# Redesigning a Minibinder Against a Barstar Domain Protein

The target was a bacterial barstar (barnase inhibitor) domain-containing protein.

Target sequence: MKDFYVGFEGEPEIRFVVNGVGVPEQVLRIWDGYFDAIVERIELESGQWTGLALPYHLHEGWYDGAPWKVPDLVHVLGQWRRIRTAGLSPQCLEVHAAVLELLNTAVECNAEVWISEE

Starting binder: MSEERRRRRRRRRLRRQPIRLRITEESIEELEEFKEELGPKGRAYIEALIPAARAKNGEVVISALVVERMKEKMNPRQRERLERLIKVMIEAAQ

The two are predicted to dock like this:
């Protein structure tokens, strides 16, 4: 399932977009509640927010809805893979797997991943 | 659950509310001192904010959600100190 926003109209939506030369655009729509539940599980690395956790927690610039590029995609892929999934709802588990697949595809294709909040 | 629905609505509002901060070197010194009172996650927010401020000559724009997230990692006295620091940085940005 590539759309995890159905039924949440009026709530914030998180979009992951894969962009690359010769790569079909891929879009993943996620209700912000699922995204929050997963990303908040990313642990500190040496006492610091790193990878995807840093822009998520600092939330600099997100208020205007402009898309931003996922930094250090290989690092973020590994970070996402390491998230402990015990206790996540079935829906959150599907979201975690979908994002992992998207990130892996982007790394394999040497593509960029952009995130936006709408 | 009504409480969860109320929390999501609050977070949505805060996400879209910009807070303009001017974080001077004096404020950085106070933040460095303040972070020593905090648990690991509260400290991590301060440690993320300081480099962001230095990279932008002290001028940082964050969502109000960041302040809420920081407070969630703090006791009432720490929240009060944070609020005073934020107020100073907001006023410095005027």
């Amino acid at each position: 399932m590539k759309d995890f926003y159905v039924g949440f109209e009026g709530e914030p939506e998180i979009r992951f977009v894969v962009n690359g030369v010769g790569v079909p655009e891929q879009v993943l729509r996620i209700w912000d509640g699922y995204f929050d539940a997963i990303v908040e599980r990313i642990e500190l690395e040496s006492g610091q927010w790193t990878g995807l956790a840093l822009p998520y927690h600092l939330h600099e610039g997100w208020y205007d809805g402009a898309p931003w590029k996922v930094p250090d995609l290989v690092h973020v892929l590994g970070q996402w893979r390491r998230i402990r999934t015990a206790g996540l709802s079935p829906q959150c588990l599907e979201v975690h797997a979908a994002v992992l697949e998207l990130l892996n595809t982007a790394v394999e294709c040497n593509a960029e991943v952009w995130i936006s909040e709408e | 659950m009504s409480e969860e629905r109320r929390r999501r609505r609050r977070r949505r509002r805060l996400r879209r509310q910009p807070i303009r901060l001017r974080i001077t070197e004096e404020s950085i010194e106070e933040l460095e001192e303040f972070k020593e009172e905090l648990g690991p996650k509260g400290r991590a927010y301060i440690e993320a904010l300081i480099p962001a401020a230095r990279a932008k000559n002290g001028e940082v724009v964050i969502s109000a959600l960041v302040v809420e997230r920081m407070k969630e990692k703090m006791n009432p006295r720490q929240r009060e100190r944070l609020e005073r620091l934020i107020k100073v940085m907001i006023e410095a940005a005027q």

All structures and binding outcomes here were computed rather than measured.

## 1. Leu65→Phe and Val66→Asn

The binder was altered by Leu65→Phe and Val66→Asn in helix 4. Its predicted grip was much looser than that of the starting design, the first reference. Val66 had rested against target Leu58 and His59, while Leu65 grazed that histidine. The variant could not be placed reliably on the target. Polar asparagine may have suited the leucine surface poorly, but neither change was tested alone.

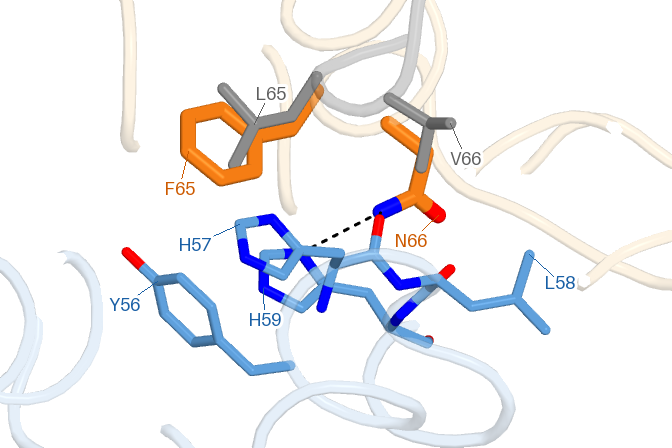
Leu65→Phe and Val66→Asn, with old side chains gray, new ones orange, and target Tyr56, His57, Leu58 and His59 blue. Each close-up shows one of several predicted models, with close polar atoms joined by dashes; the text follows the consensus of the predictions, so the two can differ.

## 2. Arg15→Lys

Arg15→Lys, in binder helix 1, made predicted binding stronger. Arginine had formed salt bridges with target Asp32, Asp36 and Glu117; lysine kept only the packing against target His59. Binder Ala48 now met target Leu58, while contacts with target Tyr63 and a hydrogen bond from binder Ser63 to target His59 disappeared. Despite these losses, the shorter cation may have allowed better seating. This variant became the reference.

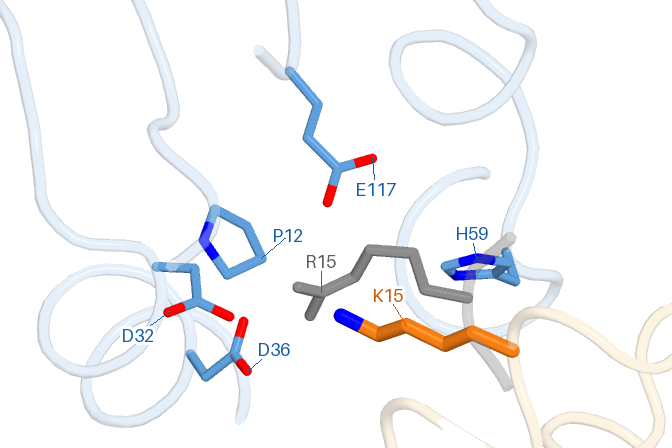
Arg15→Lys beside target Asp32, Asp36, His59 and Glu117.

## 3. Ala48→Val

Compared with the reference, the binder carrying Ala48→Val showed a large loss of predicted affinity. Alanine, in helix 3, had set its methyl group against target Leu58. With valine, no dependable complex emerged, suggesting too little room for a branched side chain. Alanine was retained.

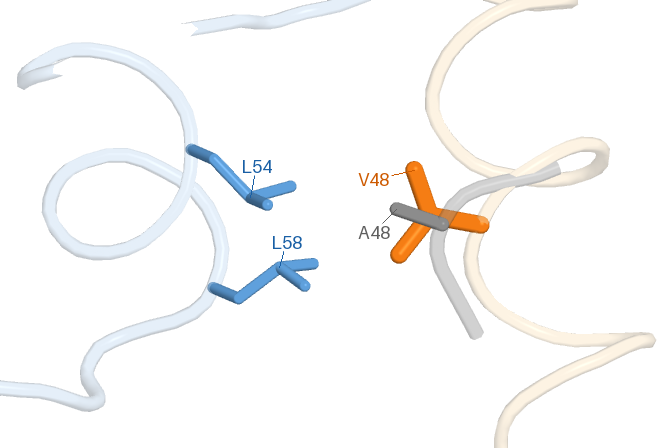
Ala48→Val beside target Leu54 and Leu58.

## 4. Pro40→His and Leu65→Glu

The binder received Pro40→His and Leu65→Glu. Its modelled grip loosened greatly, and both were discarded. Position 40, in helix 3, still skimmed target Leu44, and position 65 still lay against target His59. However, the binder shifted, separating its Arg8, Arg11 and Lys15 from target Trp31, Glu40 and His59, respectively. A new salt bridge from binder Arg16 to target Glu117 apparently did not compensate.

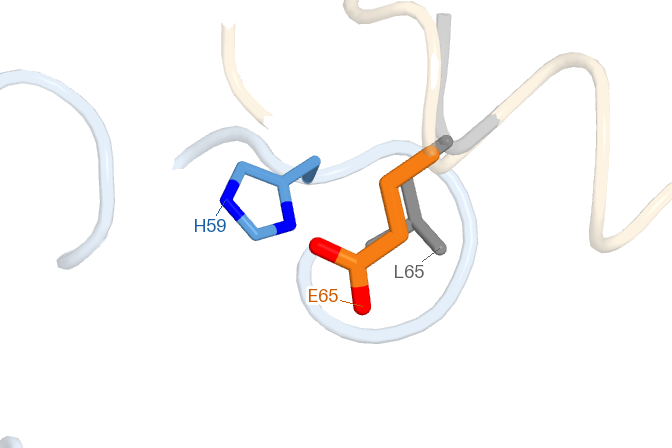
Leu65→Glu beside target His59.

## 5. Arg13→Glu

Arg13→Glu made essentially no difference to predicted binding. Neither side chain at this helix 1 position touched the target consistently, which probably explained why reversing the charge was tolerated. The reference kept arginine.

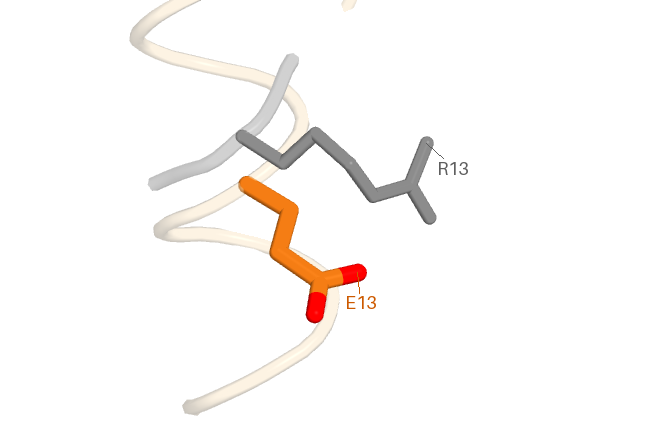
Arg13→Glu, with no target residue close enough to draw.

## 6. Ala48→Val and Arg69→Val

Relative to the reference, the variant with Ala48→Val and Arg69→Val had far lower computed affinity and was dropped. Binder Arg69, in helix 4, had packed against target Tyr56 and hydrogen-bonded to it and to the backbone of target Tyr56 and His57. Valine's side chain cannot donate such bonds. No reliable binding geometry was found, but Ala48→Val alone had already produced that result, leaving arginine's contribution unresolved.

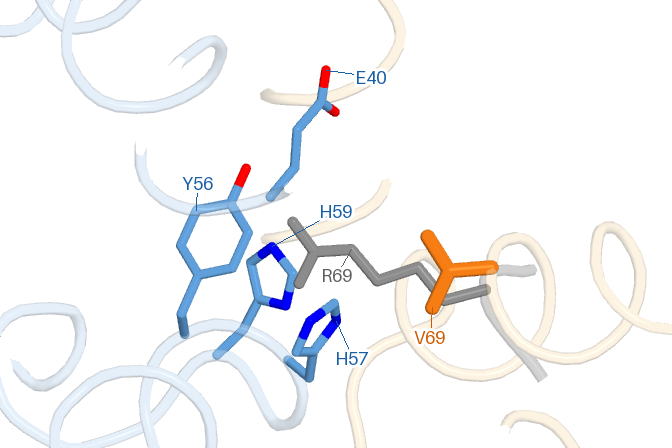
Arg69→Val beside target Glu40, Tyr56, His57 and His59.

## 7. Arg11→Met and Arg69→His

Arg11→Met and Arg69→His were introduced together. The binder's predicted hold slackened sharply, so the reference stood. Uncharged methionine in helix 1 gave up a salt bridge to target Glu40. Histidine only brushed that glutamate and lost arginine's bonds to target Tyr56 and His57, perhaps for lack of reach. Either loss could have mattered.

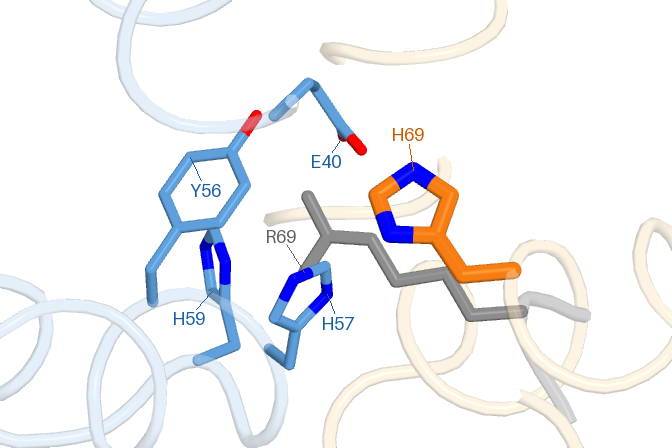
Arg69→His beside target Glu40, Tyr56, His57 and His59.

## 8. Glu25→Pro and Ser63→Pro

Glu25→Pro and Ser63→Pro strengthened predicted binding. In binder strand 2, Ser63 had scarcely reached target His59, whereas the nonpolar proline ring packed against it. Position 25, in helix 2, made no lasting target contact before or after. The new packing was a plausible cause, although either proline might have helped by restricting the backbone. Both entered the reference.

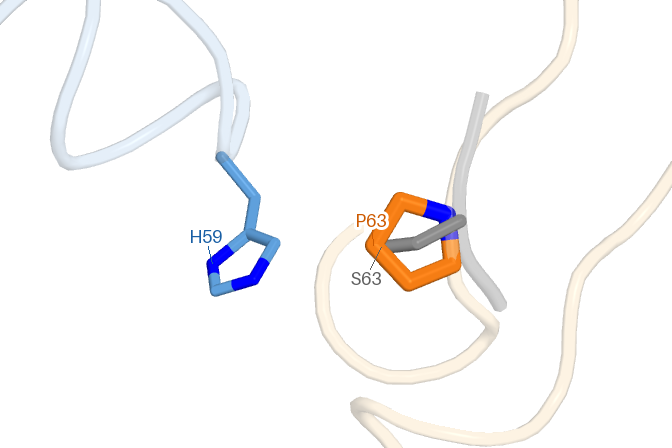
Ser63→Pro beside target His59.

## 9. Lys15→Arg and Leu65→Ile

Against the new reference, the binder carrying Lys15→Arg and Leu65→Ile showed a steep fall in predicted affinity. In the reference, Lys15 now paired with target Asp32 besides packing against target His59, which Leu65 grazed. Neither replacement engaged the target steadily. Binder Arg8 also left target Trp31, and binder Arg69 lost its bond to the target His57 backbone, suggesting a wider disturbance. Neither change was kept.

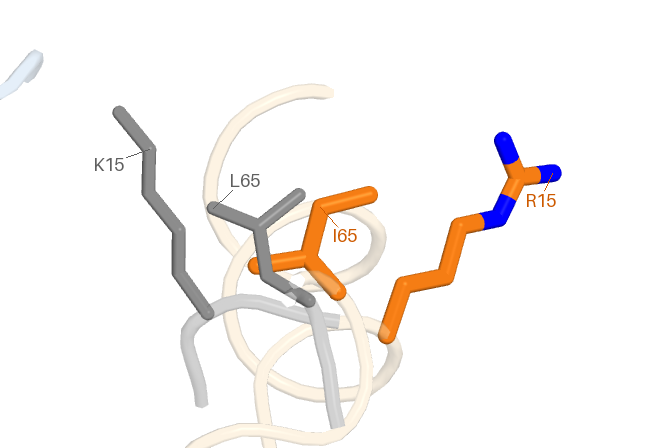
Lys15→Arg and Leu65→Ile, with the old binder superimposed on the new pose and no target residue near enough to draw.

## 10. Arg7→Leu and Ala48→Gly

The binder was modified by Arg7→Leu and Ala48→Gly. Its expected grip stayed about the same, and the reference was unchanged. Position 7, in helix 1, had no stable target partner in either form. Glycine reduced alanine's packing against target Leu58 to glancing contact with target Leu54 and Leu58. Position 48 thus seemed to tolerate shrinking better than enlargement.

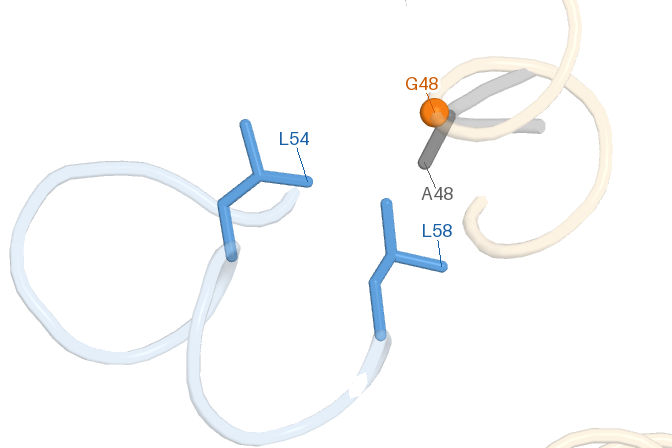
Ala48→Gly beside target Leu54 and Leu58.

## 11. Arg69→Lys and Met70→Ala

Arg69→Lys and Met70→Ala, in helix 4, made modelled binding much weaker and were rejected. Lysine formed a salt bridge with target Glu40 in place of the hydrogen bonds to target Tyr56 and His57. The binder moved, and its Arg8 and Lys15 lost their partners. Charge alone apparently could not replace arginine's guanidinium group, although Met70, which had no steady target contact, might have supported the fold.

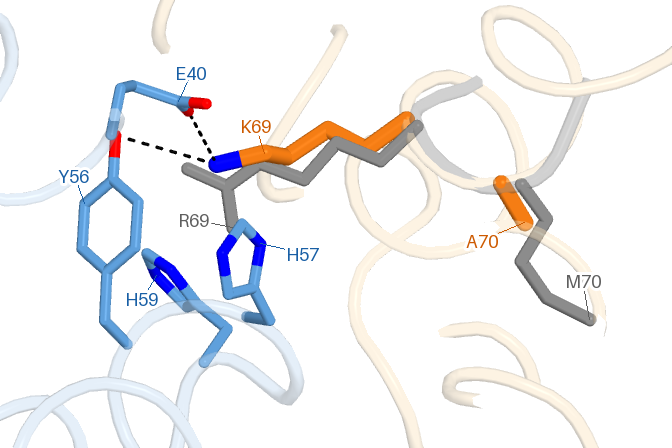
Arg69→Lys and Met70→Ala with target Glu40, Tyr56, His57 and His59.

## 12. Lys15→Arg and Ala48→Met

Compared with the reference, the variant bearing Lys15→Arg and Ala48→Met lost much of its predicted affinity. Yet arginine added a salt bridge to target Glu117, and methionine reached target Leu54 and His57 as well as Leu58. Binder Arg69, however, lost its bond to the target His57 backbone. The larger side chains may have gained local contacts at the expense of overall fit. Both were set aside.

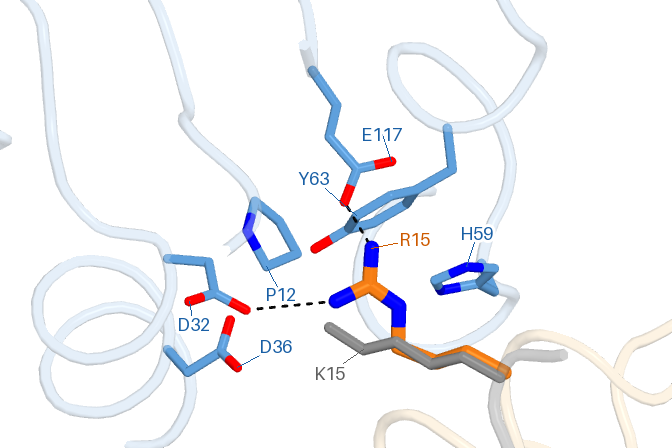
Lys15→Arg beside target Asp32, Asp36, His59 and Glu117.

## 13. Lys56→His

Binder helix 3 was altered by Lys56→His. The predicted grip loosened markedly, so lysine stayed. It had only lightly touched target Glu60, but the shorter, mostly neutral histidine made no persistent contact. Binder Arg8 also parted from target Trp31, and binder Lys15 from target Asp32 and His59. Attraction between lysine and glutamate may therefore have helped orient the whole binder.

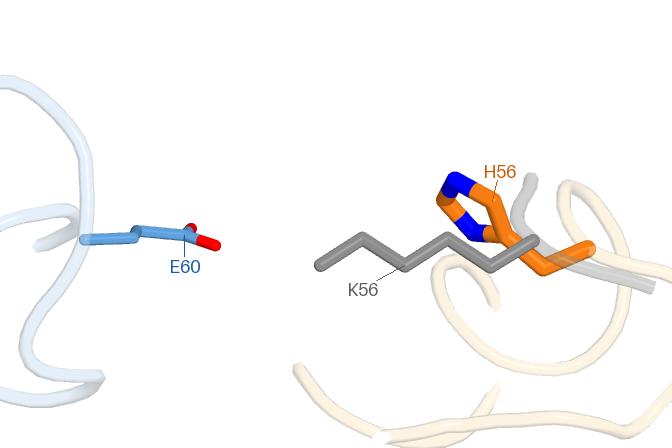
Lys56→His beside target Glu60.

## 14. Arg8→His and Arg11→Ile

Arg8→His and Arg11→Ile made computed binding far weaker and were not adopted. Histidine preserved the packing against target Trp31, and isoleucine lost only a marginal contact with target Tyr56. Elsewhere, binder Lys56 gained a salt bridge to target Glu60, while binder Arg69 released the target His57 backbone. The local contacts explained little; removing positive charge near acidic target residues may have contributed.

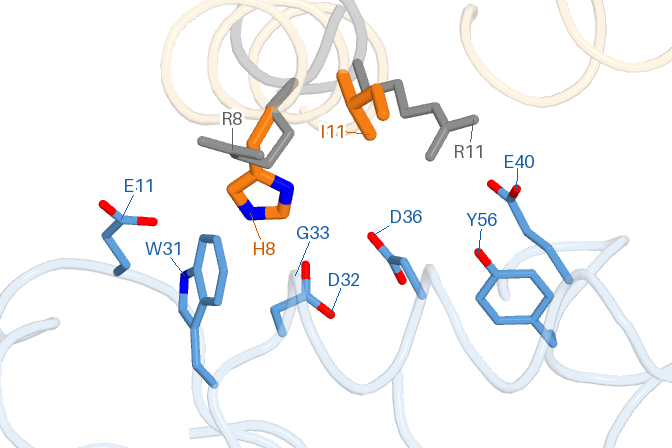
Arg8→His and Arg11→Ile with target residues including Glu11, Trp31, Glu40 and Tyr56.

## 15. Ala48→Thr and Val66→Asn

Relative to the reference, the binder with Ala48→Thr and Val66→Asn showed a severe loss of predicted affinity and was discarded. Both original side chains had nestled against target Leu58, and the variant had no trustworthy placement. Threonine's branching or the added polarity at either position could have spoiled this hydrophobic contact.

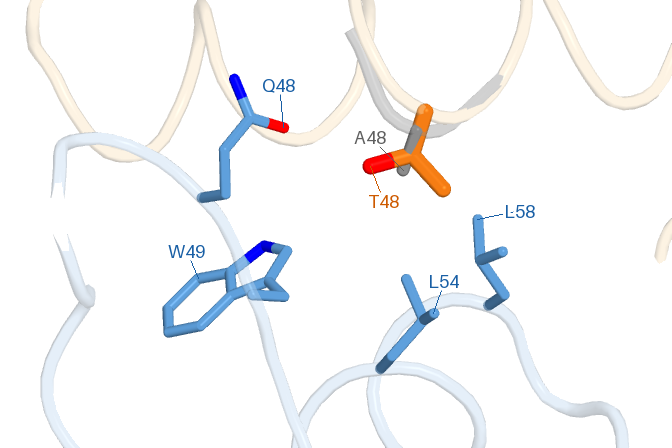
Ala48→Thr beside target Gln48, Trp49, Leu54 and Leu58.

## 16. Arg5→Glu and Glu47→Ile

The binder acquired Arg5→Glu and Glu47→Ile. Its predicted grip tightened. In helix 3, Glu47 had merely skirted target Gly47 and Gln48, whereas isoleucine packed against that glutamine. Position 5, in helix 1, remained without a regular target partner. Added nonpolar packing was the likelier explanation, though no variant isolated it. Both changes passed into the reference.

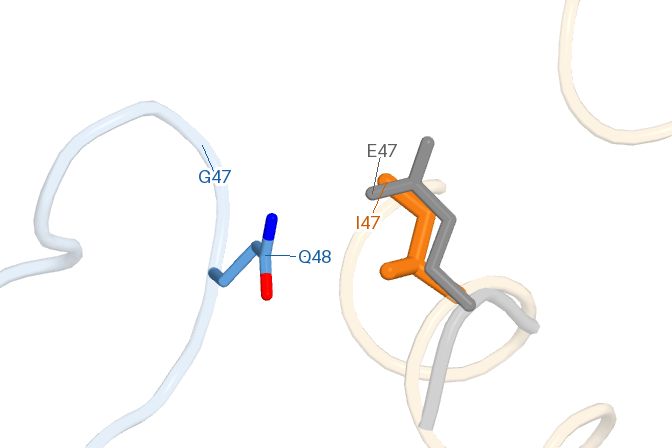
Binder Glu47→Ile beside target Gly47 and Gln48.

## 17. Arg43→Ala and Glu59→Asn

Arg43→Ala in helix 3 and Glu59→Asn in strand 2 greatly weakened predicted binding. Neither binder position contacted the target steadily before or after, while binder Lys15 gained a salt bridge to target Glu117 and binder Arg16 met target Trp62. The contacts did not explain the loss, and the reference stood.

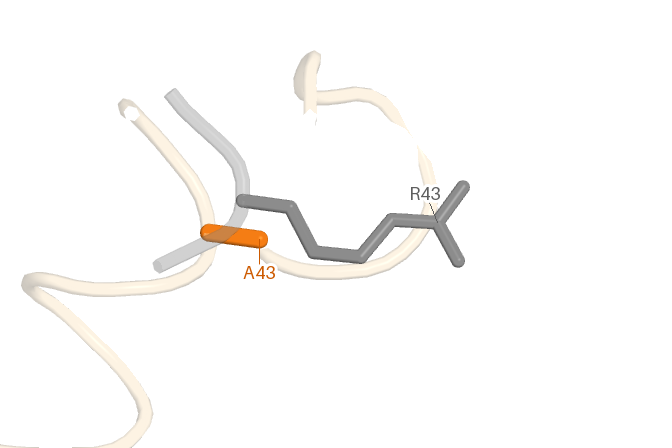
Arg43→Ala, with no target residue close enough to draw.

## 18. Tyr45→Asp and Arg84→Glu

Compared with the reference, the binder carrying Tyr45→Asp and Arg84→Glu had much lower predicted affinity and was rejected. Tyr45, in helix 3, had packed against target Trp49 and His57 and hydrogen-bonded to the latter. Aspartate offered only a hydrogen bond to target Trp49. The binder shifted, pulling its Arg8 and Ile47 from target Trp31 and Gln48. Since position 84, in helix 5, made no lasting target contact, losing the aromatic ring was the more plausible cause.

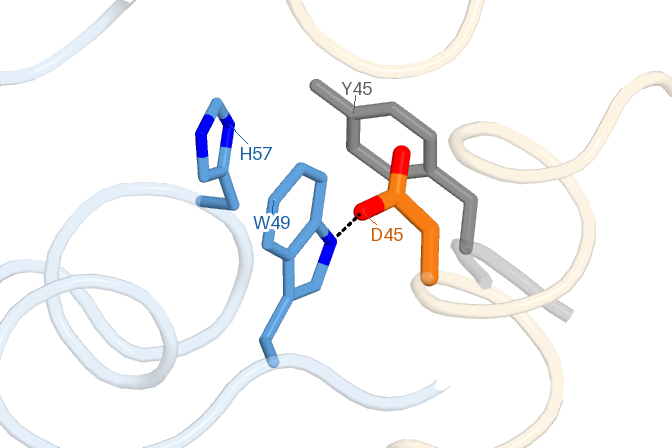
Tyr45→Asp beside target Trp49 and His57.

## The resulting design

Variant 16 was the best overall, with far stronger predicted binding than the start. It carried Arg5→Glu, Arg15→Lys, Glu25→Pro, Glu47→Ile and Ser63→Pro, and its interface was modelled with confidence.

Final binder: MSEEERRRRRRRRLKRQPIRLRITPESIEELEEFKEELGPKGRAYIIALIPAARAKNGEVVIPALVVERMKEKMNPRQRERLERLIKVMIEAAQ

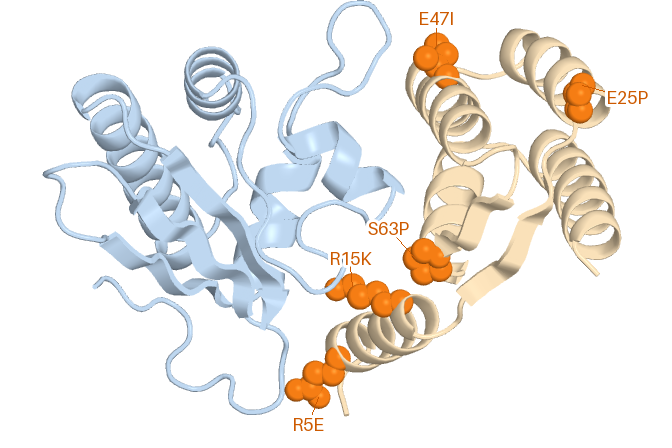
The final complex, with the target pale blue, the binder pale orange, and side chains that differ from the start as orange spheres.

The predictions favored close packing around target Trp49 and Leu58. Binder Lys41, Ala44 and aromatic Tyr45 covered the tryptophan, while small Ala48 and nonpolar Val66 met the leucine. Binder Ile47 and Pro63, each introduced alongside another change, added packing against target Gln48 and His59.

Around this patch, they favored particular cations: binder Arg8 against target Trp31, binder Arg12, Lys15 and Lys56 paired respectively with target Glu11, Asp32 and Glu60, and binder Arg69 hydrogen-bonded to target Tyr56.

The predictions argued most directly against valine at binder position 48, arginine at 15 and histidine at 56. Paired changes also cautioned against other enlargements at 48, asparagine at 66, and replacing Tyr45 or Arg69. Neither conserving a charge nor adding contacts guaranteed stronger predicted binding.